# Nanobody mutations against a DUF3558 domain-containing protein

A binder to the DUF3558 domain-containing protein of Thioalbus denitrificans must cover a surface, built mostly of strands, where acidic and basic side chains lie among aromatic and aliphatic ones. Burying the greasy groups is favorable, but polar groups buried with them lose water and need new partners. All structures and changes in binding described here come from computation, not measurement.

Target sequence: MLRAVGRSMNPRRGVACWALMLALAGCVDDSDSGKGATAGSAPDRIDLCTIVTQADASALFGNPARPQAGTPVLDQNMLGECLWTWDSGSSNQLLQARVWSGARYYRAPADARSLGFVDRGFIQVHPLGGVDVEWVQTGRTVSLSYSSVGPDVPGAANRTEAVEALARKLKDRL

Starting nanobody: QVQLVESGGGLVQVGGSLRLSCVVSGSIFNYPTMGWYRQAPGKRREMVADIERYGAINYAGSVKGRFTISRDNAKKTSYLQMNNVKPEDTGVYYCRLVYFLEYWGQGTQVTVSS

The two are predicted to dock like this:
């Protein structure tokens, strides 16, 4: 098998400057507008925001959730991602849901607790204001992450049971 | 306010290496999800790699084994080490941060030439 002769790369003048190319930024692909998030363009993609809904996120937050118009992930490893947020200017809440192909298990710190509704899963409350839930289901990995910060919202740990309950609902809907 | 600035893009020969950096400015707490995405002309933006809030690392299948993502939380910086680059790695690379909102950088061009 032949290989290229890697002699020299000559990045002669290229060392720098290309930071600005582009500006195609203004030309974001509009095929993703609203409807581009459907599963129609890739097999096995999941429109996860129809499963973890605005009402679910709003109930978890105690505030009206807004969608983030995230870019669809087009990799065979991530089947879906959904972001819900609320922002008061001084306080914020985020709910992030993801589904990955394949069984993946984040190795939690020693104090993570097992989930009672699945054989492989955990819930972890983080000191800096997050509750993460992750489990394996039908050969896929599902994660649900809740965060809050600021004076107008309770700390995320106060929502631990609600996040776990939402995770159970999500399991039943997948 | 939170801003992301990518650097390190440029021309690189096939089989070569390049390291991208993304520096976050503004007030964030530790442990955001930080990631790298790329977009080739005429294609949709796709995930390259990310580090989830509490340490899990994910790679696109097309880059696994060749690219390495890391971060330095004290410097609020994410790195993408690109090794053994191929022509299909050409594109604009964007840093993404998911903290309490989703943020994107302006992008840095990587061009792989033979």
């Amino acid at each position: 098998m032949l290989r290229a002769v890697g002699r020299s790369m000559n990045p002669r003048r290229g060392v720098a400057c290309w930071a600005l190319m582009l500006a195609l930024a203004g030309c974001v692909d509009d095929s993703d507008s609203g409807k581009g998030a459907t599963a129609g363009s890739a097999p096995d993609r999941i429109d996860l925001c129809t499963i973890v809904t605005q009402a679910d996120a709003s109930a978890l937050f105690g505030n009206p959730a807004r969608p983030q118009a995230g870019t669809p992930v087009l990799d065979q490893n991530m089947l879906g991602e959904c972001l819900w947020t609320w922002d008061s200017g001084s306080s914020n809440q985020l709910l992030q849901a993801r589904v990955w192909s394949g069984a993946r298990y984040y190795r939690a710190p020693a104090d993570a607790r097992s989930l009672g509704f699945v054989d492989r899963g955990f819930i972890q409350v983080h000191p800096l204001g997050g509750v993460d839930v992750e489990w394996v289901q039908t050969g896929r990995t599902v994660s649900l992450s809740y965060s809050s910060v600021g004076p107008d919202v309770p700390g995320a740990a106060n929502r631990t049971e609600a996040v776990e309950a939402l995770a159970r609902k999500l399991k039943d809907r997948l | 306010q939170v801003q992301l600035v990518e650097s390190g893009g440029g021309l690189v020969q096939v089989g070569g290496s390049l390291r991208l950096s993304c520096v976050v400015s503004g007030s964030i707490f530790n442990y955001p999800t930080m990631g790298w995405y790329r977009q080739a002309p005429g294609k949709r933006r796709e995930m390259v790699a990310d580090i989830e809030r509490y340490g899990a690392i994910n790679y696109a299948g097309s880059v696994k084994g060749r690219f390495t993502i890391s971060r330095d939380n004290a410097k609020k910086t994410s790195y993408l080490q690109m090794n053994n680059v191929k022509p299909e790695d050409t594109g604009v690379y964007y840093c993404r941060l998911v903290y309490f909102l989703e943020y994107w950088g302006q992008g840095t061009q990587v061009t792989v030439s033979s």

Numbering is sequential along each chain and follows no antibody scheme. Each design is made from, and compared with, the parent sequence, meaning the best so far.

## 1. R53->S

Binder R53, in CDR2, hydrogen-bonds to target S147. With serine there, computed binding goes down sharply, and the binder cannot be placed reliably. Serine can hydrogen-bond too, but probably lacks the reach of arginine, and it carries no charge.

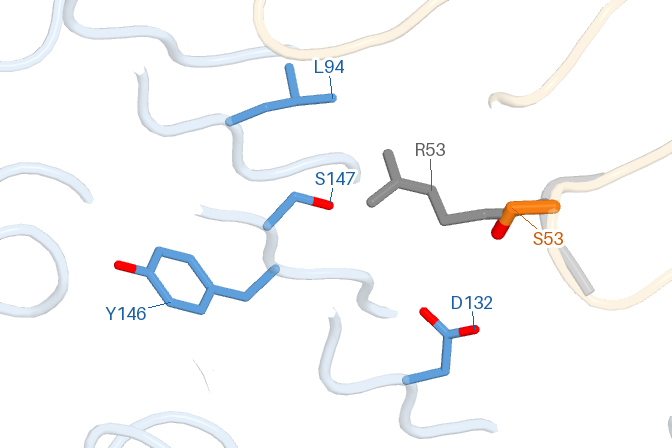
R53->S laid onto the parent pose near target D132 and S147, with the old side chain gray, the new one orange and target residues blue, as in all close-ups. These views use one predicted model apiece and draw its polar contacts as dashes; the description keeps to bonds found in a majority of the models.

## 2. Y54->R

In CDR2, Y54 rests against target Y106 and D132 and makes a backbone hydrogen bond to the former. Arginine brings a large drop in computed binding and leaves the pose uncertain. A positive charge might seem to suit the aspartate, but the flat ring appears to matter more.

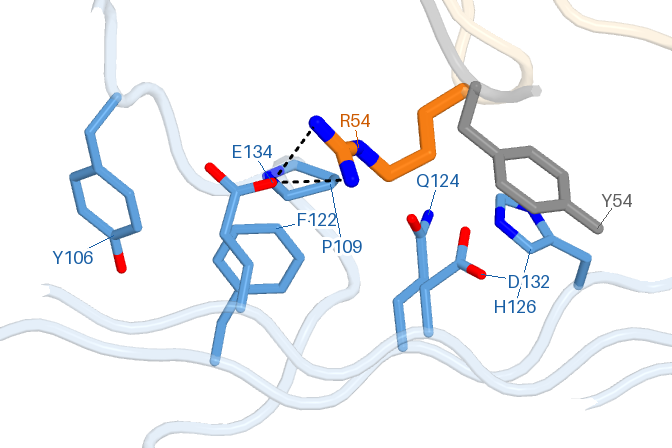
Y54->R with target Y106, F122, D132 and E134.

## 3. E52->D

Binder E52, also in CDR2, forms salt bridges with target R98 and R104 and a hydrogen bond to target W100, while lying near the like-charged E134. Computed binding goes far down with aspartate, and no dependable pose emerges. The charge is unchanged, so the likely problem is a carboxylate held too short of its partners.

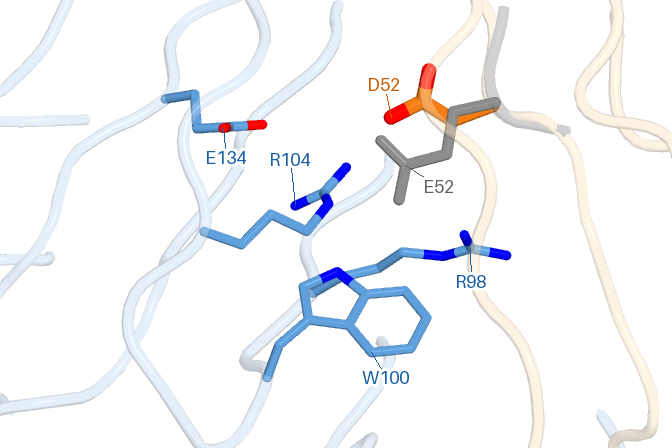
E52->D on the parent pose, with target R98, W100 and R104.

## 4. Y31->I + R96->T + F100->H

Y31 in CDR1 touches target L128. In CDR3, R96 pairs with target E81 but sits near target R98, and F100 lies across target N92, L94 and S147 to V149. Computed binding goes down steeply, with no settled arrangement. Losing the salt bridge or making the ring more polar could be responsible, but the mutations cannot be separated.

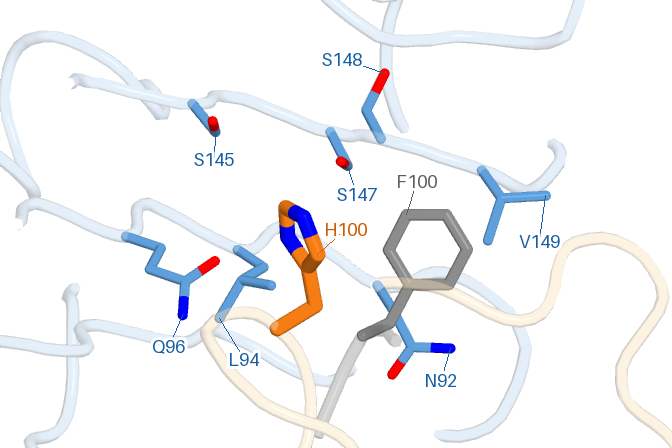
F100->H on the parent pose, with target N92, L94, S147 and V149.

## 5. E52->Y + V98->S + Y99->M

Binder E52 bridges target R98 and R104, while in CDR3, V98 meets target L83 and Y99 grazes target L94. The result is a large fall in computed binding and an unresolved pose. Removing the carboxylate is a plausible cause, though serine also gives up a nonpolar contact.

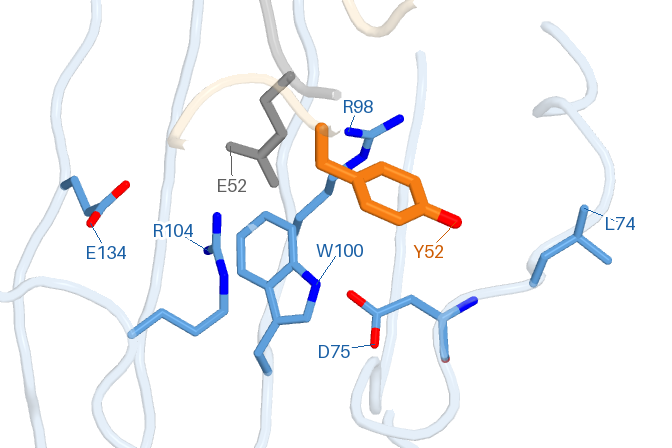
E52->Y with target R98, W100 and R104.

## 6. L101->H

CDR3 residue L101 only brushes target Q68. Histidine sends computed binding down, less severely than the preceding mutations, and the placement becomes uncertain. So light a contact does not explain the loss.

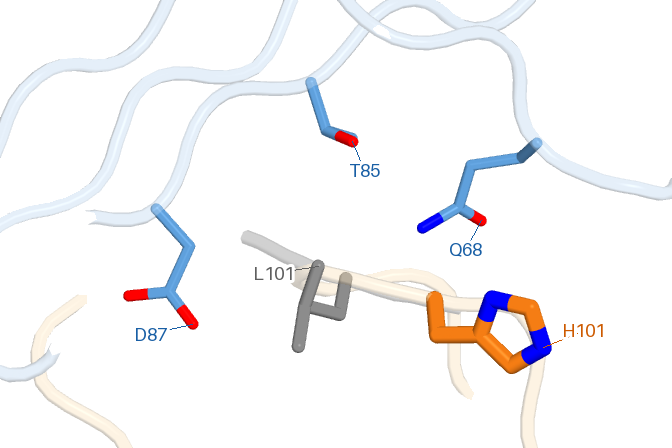
L101->H with target Q68, T85 and D87.

## 7. A56->E + Y99->M + E102->H

A56 in CDR2 sits against target Y106, binder Y99 skims target L94, and E102 in CDR3 is close to the like-charged target E81. Together the mutations take computed binding far down, leaving no trustworthy pose. Glutamate may fit poorly where a methyl group met a ring, but no single change is isolated.

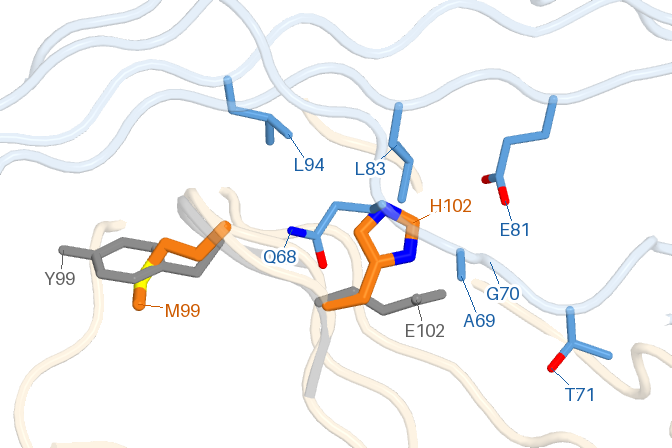
E102->H and Y99->M on the parent pose, with target Q68, E81 and L94.

## 8. D50->Q + E52->W + R96->D

All three binder residues form salt bridges: D50 in CDR2 with target R98, E52 with target R98 and R104, and R96 with target E81. Computed binding goes down heavily, and the complex is poorly defined. The combination presumably undoes the charge matching, removing acids that face arginines and putting an acid opposite a glutamate.

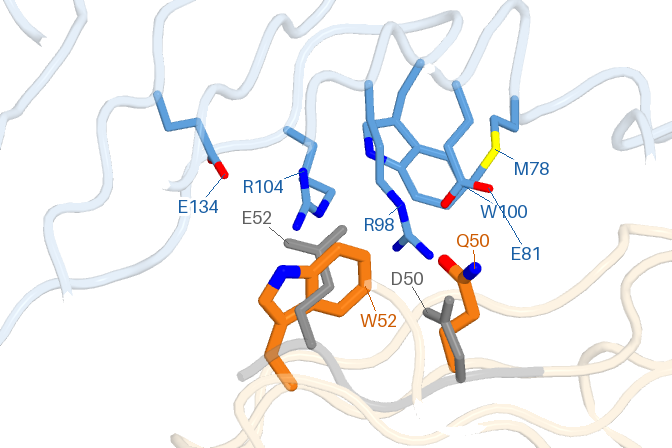
E52->W and D50->Q on the parent pose, with target R98, W100 and R104.

## 9. R53->F + V98->Y + E102->T

Binder R53 bonds to target S147, binder V98 contacts target L83, and binder E102 neighbors target E81. A large decline in computed binding follows, without a credible pose. Phenylalanine cannot supply arginine's hydrogen bond and tyrosine may crowd the leucine, but each mutation's share is unknown.

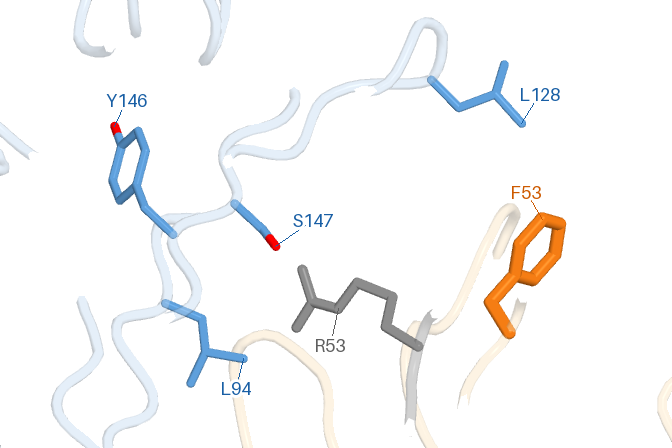
R53->F on the parent pose, with target L94, Y146 and S147.

## 10. E52->T

This design changes only binder E52, the partner of target R98, W100 and R104. Computed binding goes down sharply, and the binding mode is unclear. Threonine is both short and neutral. Taken with the aspartate result, this suggests that the position needs glutamate's length as well as its charge.

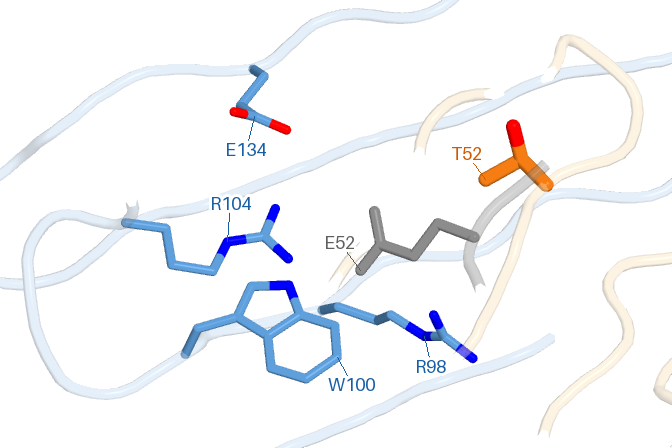
E52->T with target R98, W100 and R104.

## 11. E102->Y

Binder E102 lies near target E81, a potentially repulsive pairing. Replacing it with tyrosine drives computed binding far down and leaves the pose in doubt. Any relief of repulsion seems outweighed, perhaps because the bulky ring is hard to accommodate.

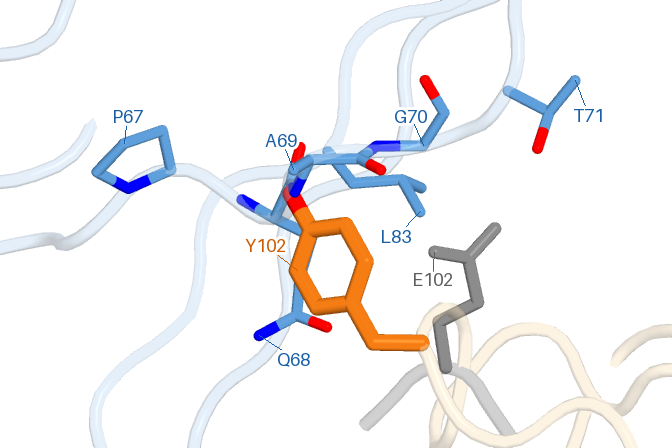
E102->Y on the parent pose, with target Q68, T71 and L83.

## 12. N30->S

N30 in CDR1 leans on target L128. With serine, computed binding goes up. The smaller residue makes only glancing contact with the leucine, so no new interaction at this position explains the gain; a polar amide may simply have been a poor neighbor for it. This design becomes the parent sequence.

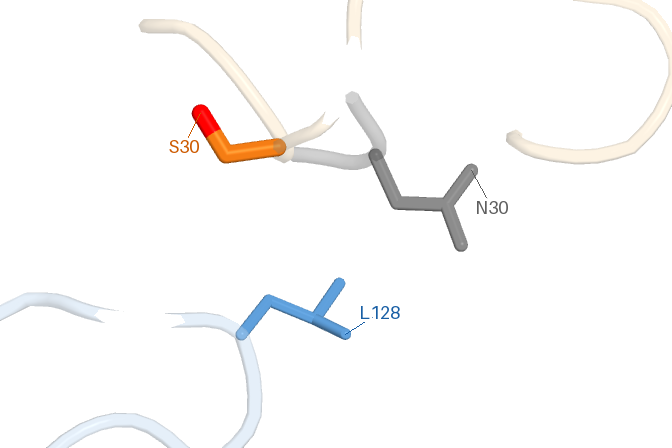
N30->S with target L128.

## 13. R53->Y

In the new parent, binder R53 forms a salt bridge with target D132 and hydrogen bonds to target S147 and the backbone of Y146. Tyrosine makes computed binding go down by a wide margin, with no reliable placement. Like serine and phenylalanine, it lacks the charged guanidinium group that appears to serve these partners at once.

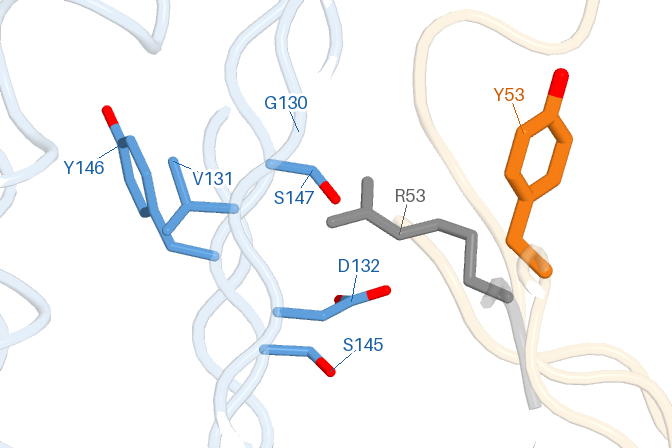
R53->Y with target D132, Y146 and S147.

## 14. Y31->M + T33->S + E102->S

In CDR1, Y31 contacts target H126 and L128, and T33 hydrogen-bonds to target Q96. Binder E102 now touches target Q68 and bonds to T71, still near E81. Computed binding goes up, and all three mutations enter the parent sequence.

Binder M31 has no persistent contact, S33 keeps the bond to target Q96, and S102 hydrogen-bonds to target Q68 through both backbone and side chain. Elsewhere, binder D50 gains contact with target W100, and binder E52 bonds to target Q96 and S143. Serine may remove the repulsion at 102 without tyrosine's bulk, but the credit belongs to the set.

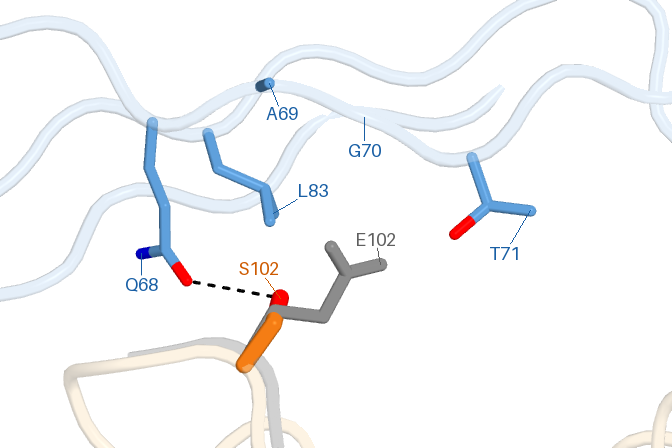
E102->S with target Q68, T71 and L83.

## 15. D50->V

Binder D50 pairs with target R98 and lies against target W100. Computed binding goes down greatly with valine, and the pose is no longer well determined. Valine could still touch the tryptophan but cannot balance the arginine, which points to the charge as the important feature.

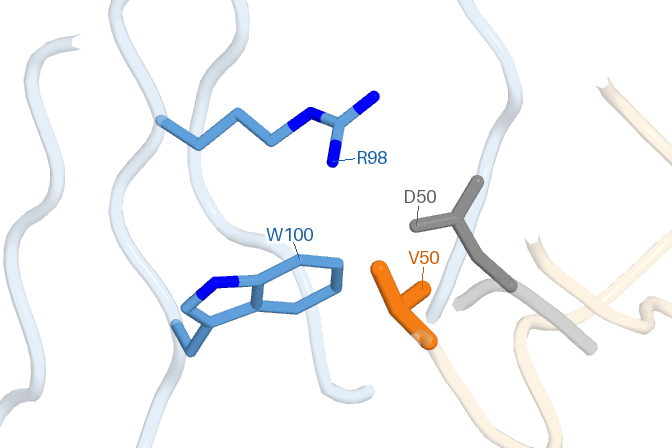
D50->V with target R98 and W100.

## 16. P32->A

P32 in CDR1 has no lasting contact with the target. Alanine makes computed binding go up, and the mutation is kept. It has no steady contact either, but the pose shifts: binder M31 settles on target H126 and L128, and S33 bonds to target R98. Meanwhile binder F29 leaves target V149, and E52 loses its bonds to target W100 and S143. Removing proline's backbone constraint may let the loop sit more favorably.

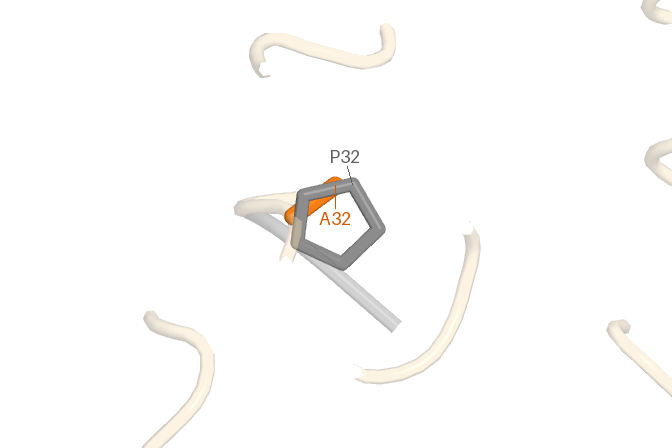
P32->A, with no target residue close enough to be drawn.

## The resulting nanobody

Design 16 is the best overall, carrying N30->S + Y31->M + P32->A + T33->S + E102->S. Its computed binding is far above that of the start, and its interface is predicted with confidence.

Final sequence: QVQLVESGGGLVQVGGSLRLSCVVSGSIFSMASMGWYRQAPGKRREMVADIERYGAINYAGSVKGRFTISRDNAKKTSYLQMNNVKPEDTGVYYCRLVYFLSYWGQGTQVTVSS

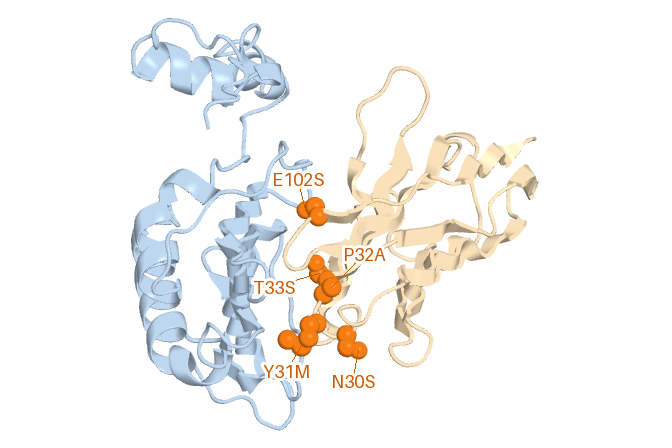
The final complex, with the target pale blue, the binder pale orange and the mutated side chains as orange spheres.

## What this target wants from a binder

The predictions favor a CDR2 that matches the target's charges with side chains of the right length. Binder D50 and E52 pair with target R98, binder R53 pairs with target D132 while donating hydrogen bonds nearby, and the ring of Y54 lies against target Y106 and F122. Single mutations at each position cause large predicted losses.

In CDR3, binder R96 pairs with target E81, V98 covers target L83, and F100 spreads over target L94 and V149. A cation, a compact nonpolar group and an aromatic ring appear suitable there, although these positions are changed only in combinations.

The predicted gains come at the margins, from designs with small residues at binder positions 30, 32, 33 and 102 and methionine at 31; only those at 30 and 32 are tested alone. The predictions argue against shortening or neutralizing the charged CDR2 residues, replacing the ring at 54 with arginine, or placing histidine at 101 or tyrosine at 102.